Researcher: A binder at this site has to cover small, greasy helix side chains while accommodating the charged and polar groups among them. The target is the thioredoxin domain of human endoplasmic reticulum resident protein 27, and the binder is a nanobody, with each chain numbered sequentially.

Target: EPTWLTDVPAAMEFIAATEVAVIGFFQDLEIPAVPILHSMVQKFPGVSFGISTDSEVLTHYNITGNTICLFRLVDNEQLNLEDEDIESIDATKLSRFIEINSLHMVTEYNPVTV

Starting nanobody: EVQLVESGGGLVQPGGSLRLSCAASGRTSDILFLAWYRQAPGKGRELVAGITSRDDTAYADSVKGRFTISRDNAKNTLYLQMNSLRPEDTAVYYCAAISRSSGSGRRTRFDPYDYWGQGTLVTVSS

Here is the predicted structure of the unmutated complex.
């Protein structure tokens, strides 16, 4: 199950503690993206999954709509699925987003890329 | 291989101010996140404030507007400036760090921190 992130310090701590974090930042929970995000947890055991609806958390991360963000520790990048991508999301699209942007082989090949 | 040592705790009256320090030594360049926690008598640990390696800061609701976290990279020291102190701020304050180090081995989903300090007592009482 995704970790519930109820304040900004908890969200910052969560992102810093993992190689890849995927967080759903949602205005409300009555959208298809929520159960789809939950379904990813078992598919990606090496990824830390979070969820938040807290207005201060969303403001801190500049979230204005429903968004799923991927945070990568190795290059400190944030990658977003937002707006129309969230409205049309399904399990295949989200799995692909996570796979492409967290590529286990790229991370394991890091002796060259540091 | 990071050591954290807190200082600056003490007795202060309500409404007063206090500044805590956390001196970091060892492989401090690997630190990704620094935090202040506090633990009141008989209670669990509470995250008070945190700061990232890029100086992005965040605060618990109970201390917003009263406490300021900061760091001095030249001195490898984390600070917590505490203003407008209240009796409910009475606690042992700990600093803690999450590091990039591959050798930490201490992280769990219940304790993501690699290093903890010994704590410094703050008592707010008339």
């Amino acid at each position: 199950e995704p970790t519930w992130l109820t304040d900004v310090p908890a969200a910052m701590e969560f992102i810093a503690a993992t190689e890849v974090a995927v967080i759903g930042f949602f205005q409300d929970l009555e959208i298809p993206a929520v159960p789809i995000l939950h379904s990813m947890v078992q598919k990606f055991p090496g990824v830390s999954f979070g969820i938040s609806t807290d207005s201060e958390v969303l403001t801190h991360y500049n979230i204005t709509g429903n968004t799923i963000c991927l945070f990568r520790l190795v290059d400190n990048e944030q990658l977003n699925l937002e707006d129309e991508d969230i409205e049309s999301i399904d399990a295949t699209k989200l799995s692909r987003f996570i796979e492409i942007n967290s590529l286990h082989m790229v991370t394991e090949y890091n002796p060259v890329t540091v | 291989e990071v050591q954290l040592v807190e200082s600056g705790g003490g007795l202060v009256q309500p409404g007063g101010s206090l500044r805590l320090s956390c001196a970091a030594s060892g492989r401090t360049s690997d630190i990704l996140f620094l935090a202040w926690y506090r633990q009141a008598p008989g209670k669990g640990r509470e995250l008070v404030a945190g700061i990232t390696s890029r100086d992005d800061t965040a605060y618990a609701d109970s201390v917003k507007g009263r406490f300021t976290i900061s760091r001095d990279n030249a001195k490898n020291t984390l600070y917590l400036q505490m203003n407008s102190l209240r009796p409910e701020d009475t606690a042992v304050y700990y600093c803690a760090a999450i590091s990039r180090s591959s050798g930490s081995g201490r992280r769990t989903r219940f304790d993501p921190y690699d290093y903890w300090g010994q704590g410094t007592l703050v008592t707010v009482s008339s």

How do they meet?

Modeller: The nanobody's three binding loops, CDR1 to CDR3, and part of its framework gather around the target helix bearing P9, M12, E13, A16 and A17. All structures and binding effects here are computed, not measured, and may be mistaken.

Researcher: What comes of Y to L at position 59 together with R to G at position 109?

Modeller: The variant is predicted to bind more tightly, and both mutations are kept. In CDR2, residue 59 only grazes target P9 as either tyrosine or leucine, while residue 109 in CDR3 has no lasting contact before or after. The contacts don't explain the gain, and neither mutation can be credited alone.

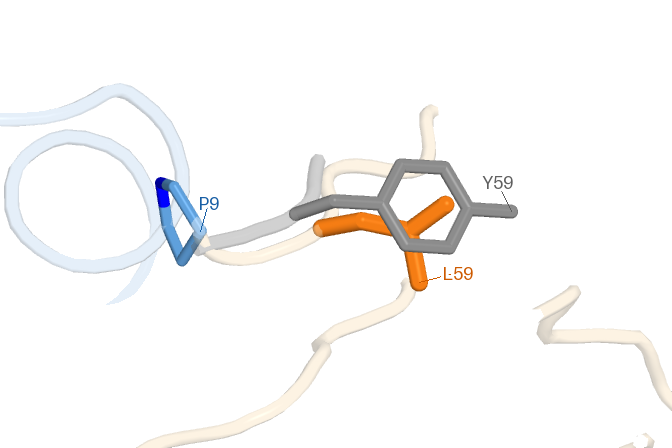
Y to L at position 59 beside target P9, with the old side chain gray, the new one orange and the target blue. In every panel, a dashed line is a polar contact in that particular model; only those that persist from model to model count as bonds in the text.

Researcher: And F to D at position 110?

Modeller: It ranks slightly higher and is carried forward. Neither side chain at this CDR3 position settles against the target. Aspartate may suit a solvent-facing spot better than an oily ring, but that is only an inference.

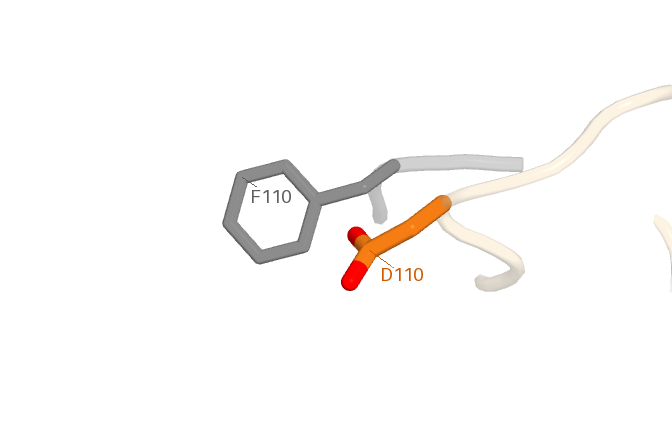
F to D at position 110, with no target residue near enough to draw.

Researcher: What does L to N at position 32 do in CDR1?

Modeller: Predicted affinity increases, making this the best design so far. Leucine rests against target L73, whereas asparagine hydrogen-bonds to the backbone of target A16. Backbone carbonyls near the end of a helix often lack partners, so a small amide may be more useful here than a hydrophobic contact.

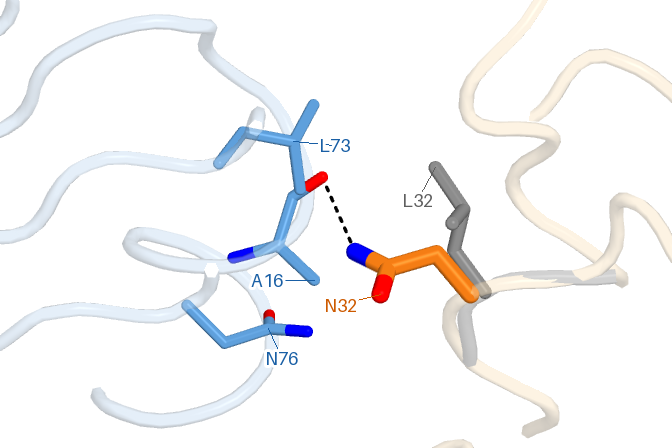
L to N at position 32, with target A16, L73 and N76.

Researcher: How about D to N at position 56, in CDR2?

Modeller: That is predicted to bind far more weakly, so aspartate stays. Aspartate lies against target M12 and hydrogen-bonds to target H60. Asparagine loses that bond and only brushes M12, and binder I98 also loses target A16. Since the two side chains are nearly the same size, the carboxylate's charge or its ability to accept hydrogen bonds probably matters.

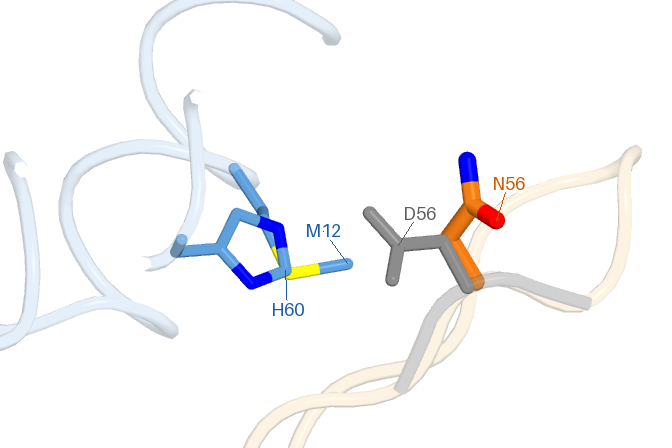
D to N at position 56, with target M12 and H60.

Researcher: What happens with Y to N at position 113?

Modeller: It ranks about level with the best design so far and isn't adopted. This CDR3 tyrosine both leans on target E13 and hydrogen-bonds to it, while asparagine keeps just the bond. Binder N32 also trades its backbone bond for contact with target L73. The ring seems dispensable when a polar partner for E13 remains.

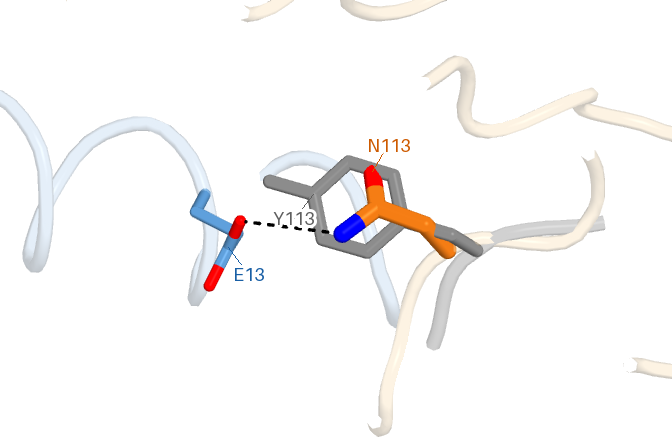
Y to N at position 113, beside target E13.

Researcher: Suppose F to L at position 33 comes with T to L at position 108.

Modeller: The pair is predicted to impair binding and is dropped. In CDR1, phenylalanine covers target M12, E13 and A16, but leucine here reaches only M12 and A16. Residue 108 in CDR3 has no stable contact either way, and binder I98 loses target A17. This variant alone can't say which mutation is responsible.

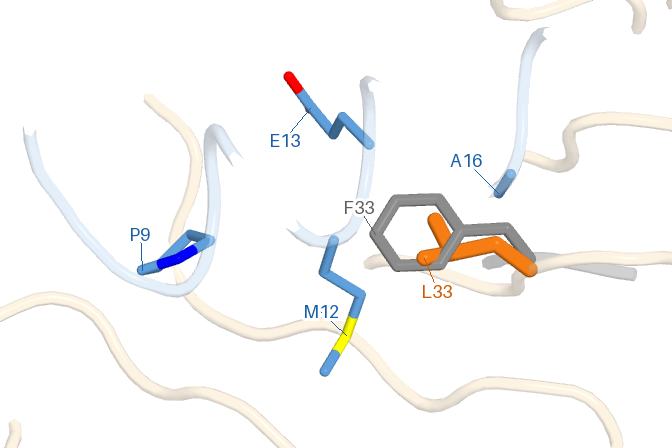
F to L at position 33, with target P9, M12, E13 and A16.

Researcher: How does D to E at position 56 fare?

Modeller: It probably ranks lower, though with some doubt, and aspartate is retained. Glutamate preserves the contact with target M12 and the hydrogen bond to target H60, and adds packing against that histidine. Set beside the asparagine result, this suggests that the carboxylate matters most and that the shorter side chain may place it better.

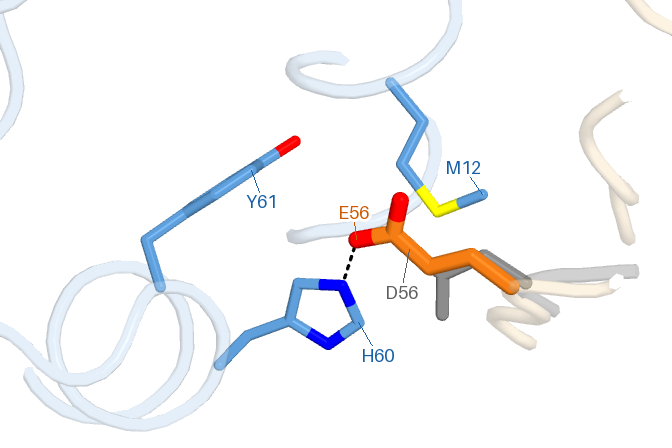
D to E at position 56, with target M12, H60 and Y61.

Researcher: And I to L at position 98, in CDR3?

Modeller: The variant scores below the best design so far, so isoleucine remains. Both isomers sit against target A16 and A17, so their contact partners don't account for the difference. Isoleucine's branch near the backbone may fit these alanines or support the loop better.

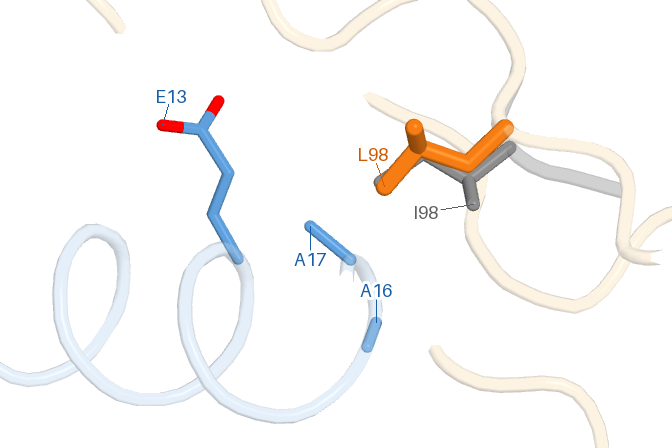
I to L at position 98, with target E13, A16 and A17.

Researcher: What about N to W at position 32 plus R to V at position 107?

Modeller: Predicted affinity decreases, and neither is kept. Tryptophan gives up the bond to the target's A16 backbone and lies against L73. In CDR3, arginine 107 has no persistent contact in the best design so far, while valine meets target T18 and S48. The new packing may not repay the lost hydrogen bond, though the two effects can't be separated.

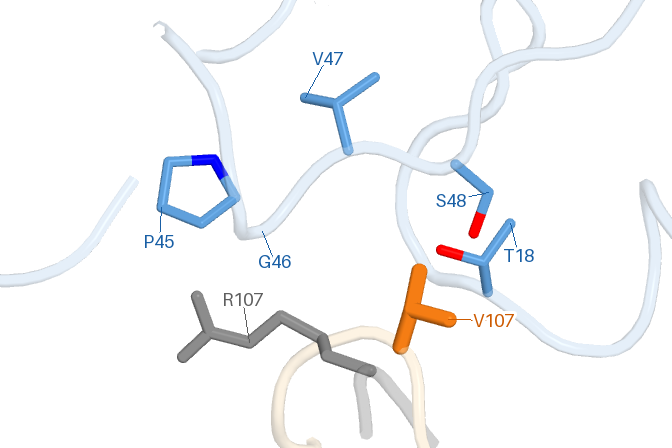
R to V at position 107, with target T18, P45, G46, V47 and S48.

Researcher: What follows from D to F at position 56?

Modeller: It ranks far lower and is set aside. The predictions give no reliable placement for this binder, so its new contacts can't be described. Phenylalanine can't reproduce aspartate's hydrogen bond to target H60, and its bulk may be hard to fit beside target M12.

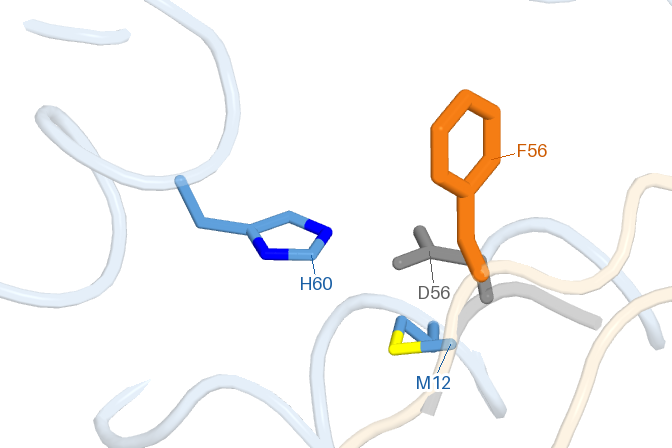
D to F at position 56, with target M12 and H60.

Researcher: And F to L at position 33 by itself?

Modeller: Predicted affinity is essentially unchanged, and phenylalanine stays. This time leucine covers target M12, E13 and A16 as the ring does, although binder N32 loses its backbone bond. An aliphatic side chain appears sufficient, which suggests that the earlier pair suffers from leucine at 108 or from the combination.

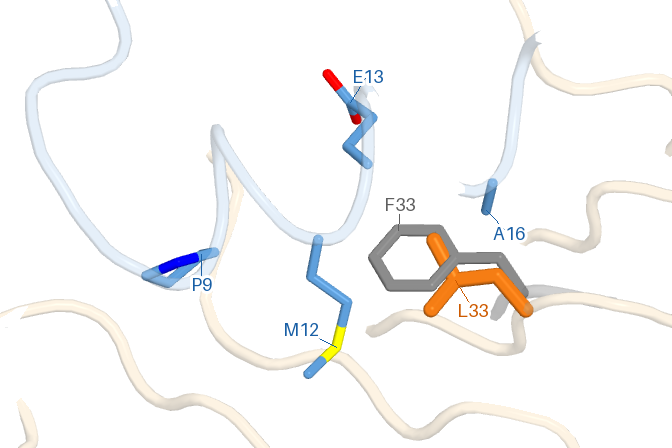
F to L at position 33, shown among target P9, M12, E13 and A16.

Researcher: Where does L to F at position 59 land?

Modeller: It scores below the best design so far, which keeps its leucine. Either residue only skims target P9, so direct contact offers no explanation. A preference for a nonaromatic side chain would fit both this result and the earlier replacement of tyrosine.

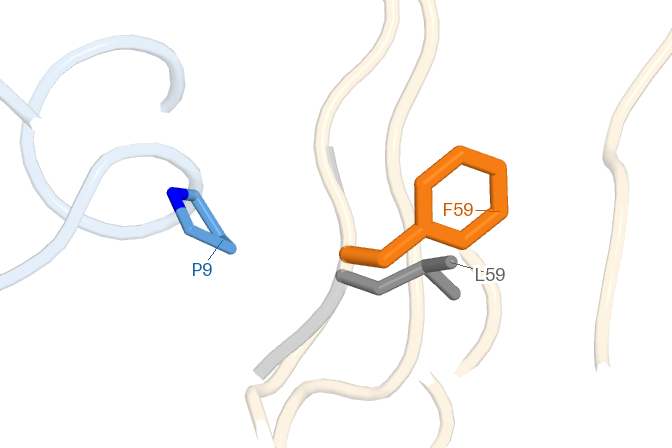
L to F at position 59, beside target P9.

Researcher: What does G to L at position 103 do?

Modeller: It is predicted to improve binding and is carried forward. Glycine at this CDR3 position has no settled contact, whereas leucine nestles against target A17 and L73. Binder A58 also gains contact with target M12. Leucine plausibly helps by covering a hydrophobic patch between the target's helix and a neighbouring loop.

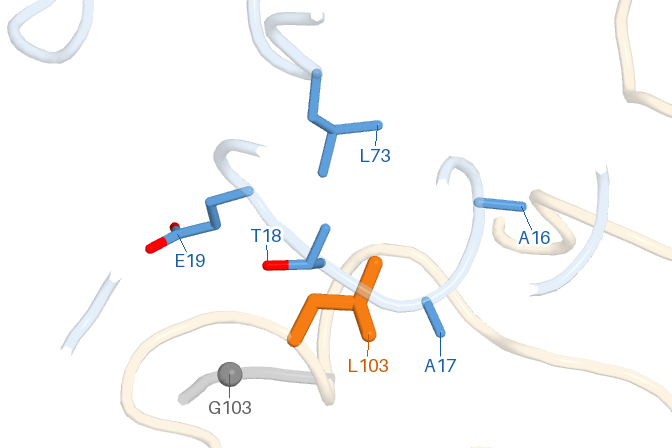
G to L at position 103, with target A16, A17, T18, E19 and L73.

Researcher: How about N to L at position 32 with T to G at position 108?

Modeller: This variant is predicted to bind much more weakly and is discarded. Residue 32 swaps its bond to the target's A16 backbone for contact with L73, and residue 108 loses a faint touch on target P45. Binder L103 also slips off target A17, and binder R54 off target N76. The direction agrees with the earlier single mutation at 32, but glycine may add to the loss by loosening CDR3.

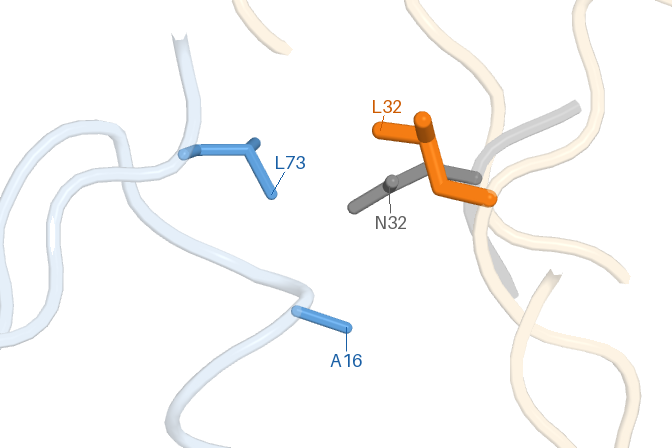
N to L at position 32, with target A16 and L73.

Researcher: And L to W at position 103?

Modeller: Tryptophan ranks lower, so leucine is retained. It leaves target A17 and L73 to lie against E19, V20 and G46, with a hydrogen bond to E19. The indole may be too large for leucine's spot, and its new contacts apparently don't compensate.

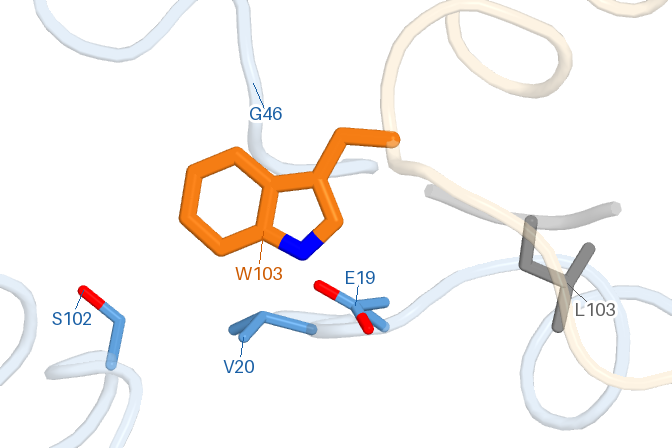
L to W at position 103, with the old binder overlaid on the new pose and target E19, V20, G46 and S102 drawn.

Researcher: What is the effect of G to V at position 50, in CDR2?

Modeller: It is predicted to impair binding, and glycine stays. Glycine scarcely reaches target M12, while valine presses against P9 and M12. However, binder L47 loses target E13 and binder A58 loses M12, so the added bulk may push its neighbours off the helix.

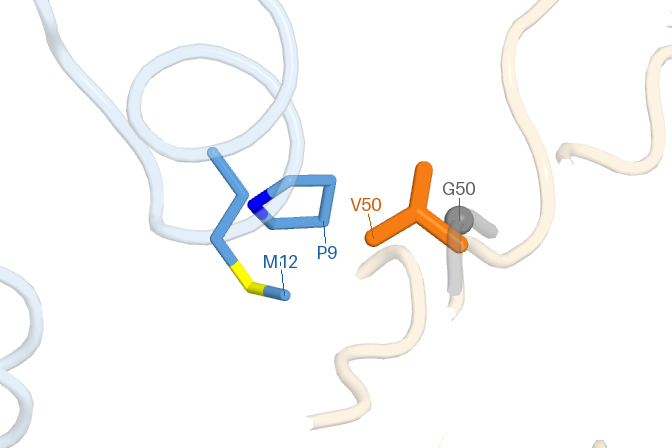
G to V at position 50, with target P9 and M12.

Researcher: What about L to R at position 103?

Modeller: Predicted affinity decreases, and the mutation isn't kept. Arginine hydrogen-bonds to the backbone of target A17 but gives up leucine's packing against A17 and L73. As with tryptophan, leaving that hydrophobic patch is the likely cost.

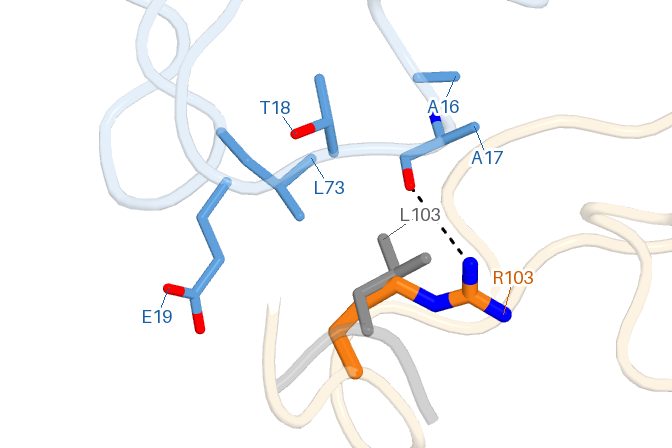
L to R at position 103, with target A16, A17, T18, E19 and L73.

Researcher: And R to Y at position 100, in CDR3?

Modeller: The two rank about the same, so arginine remains. Both rest against target L73, suggesting that arginine's hydrocarbon stem and tyrosine's ring serve similarly there.

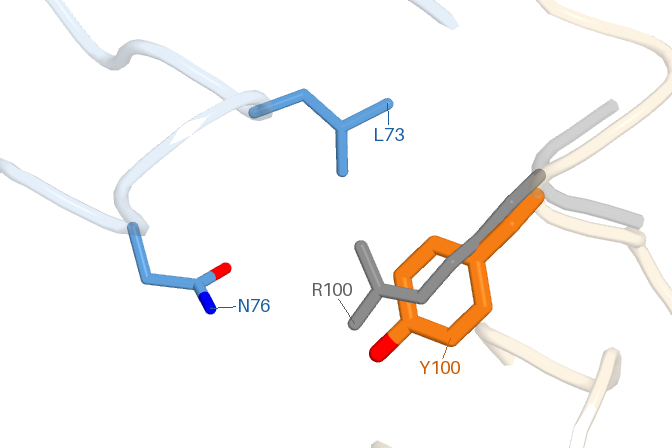
R to Y at position 100, with target L73 and N76.

Researcher: Which design comes out best overall?

Modeller: It carries L to N at position 32, Y to L at 59, G to L at 103, R to G at 109 and F to D at 110. It ranks far higher than the start, and its interface is predicted with moderate confidence.

Its sequence is: EVQLVESGGGLVQPGGSLRLSCAASGRTSDINFLAWYRQAPGKGRELVAGITSRDDTALADSVKGRFTISRDNAKNTLYLQMNSLRPEDTAVYYCAAISRSSLSGRRTGDDPYDYWGQGTLVTVSS

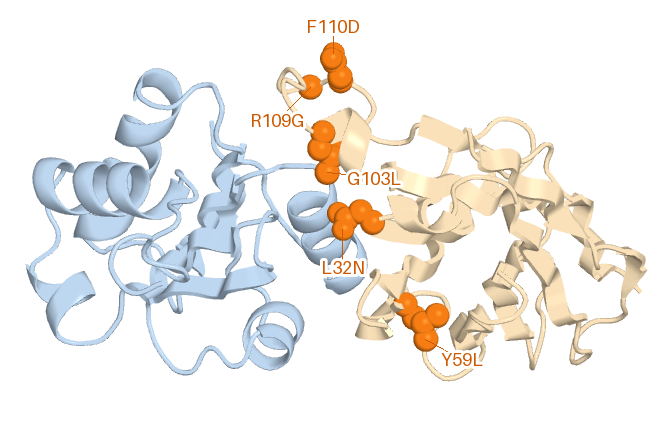
The whole final complex, with the target pale blue, the binder pale orange and the side chains that differ from the start as orange spheres.

Researcher: So what does this target want from a binder?

Modeller: The predictions favor hydrophobic cover for the helix, edged by well-placed polar groups. On the binder, that means aspartate at 56 for target H60, asparagine at 32 for the target's A16 backbone, leucine at 103 across target A17 and L73, and isoleucine at 98 beside A17. There is more latitude at 33, where phenylalanine or leucine covers target M12 and A16, at 113, where tyrosine or asparagine bonds to target E13, and at 100, where arginine or tyrosine meets L73. In the modelled framework, Y37 bonds to target E13, L47 rests on P9 and E13, and K64 forms a salt bridge with target E56, though no variant tests these.

The predictions disfavor removing the carboxylate at 56, enlarging glycine 50 to valine, placing phenylalanine at 59 or a hydrophobic residue at 32, and exchanging leucine 103 for tryptophan or arginine. An added contact seems worth little when it displaces one that already suits the target.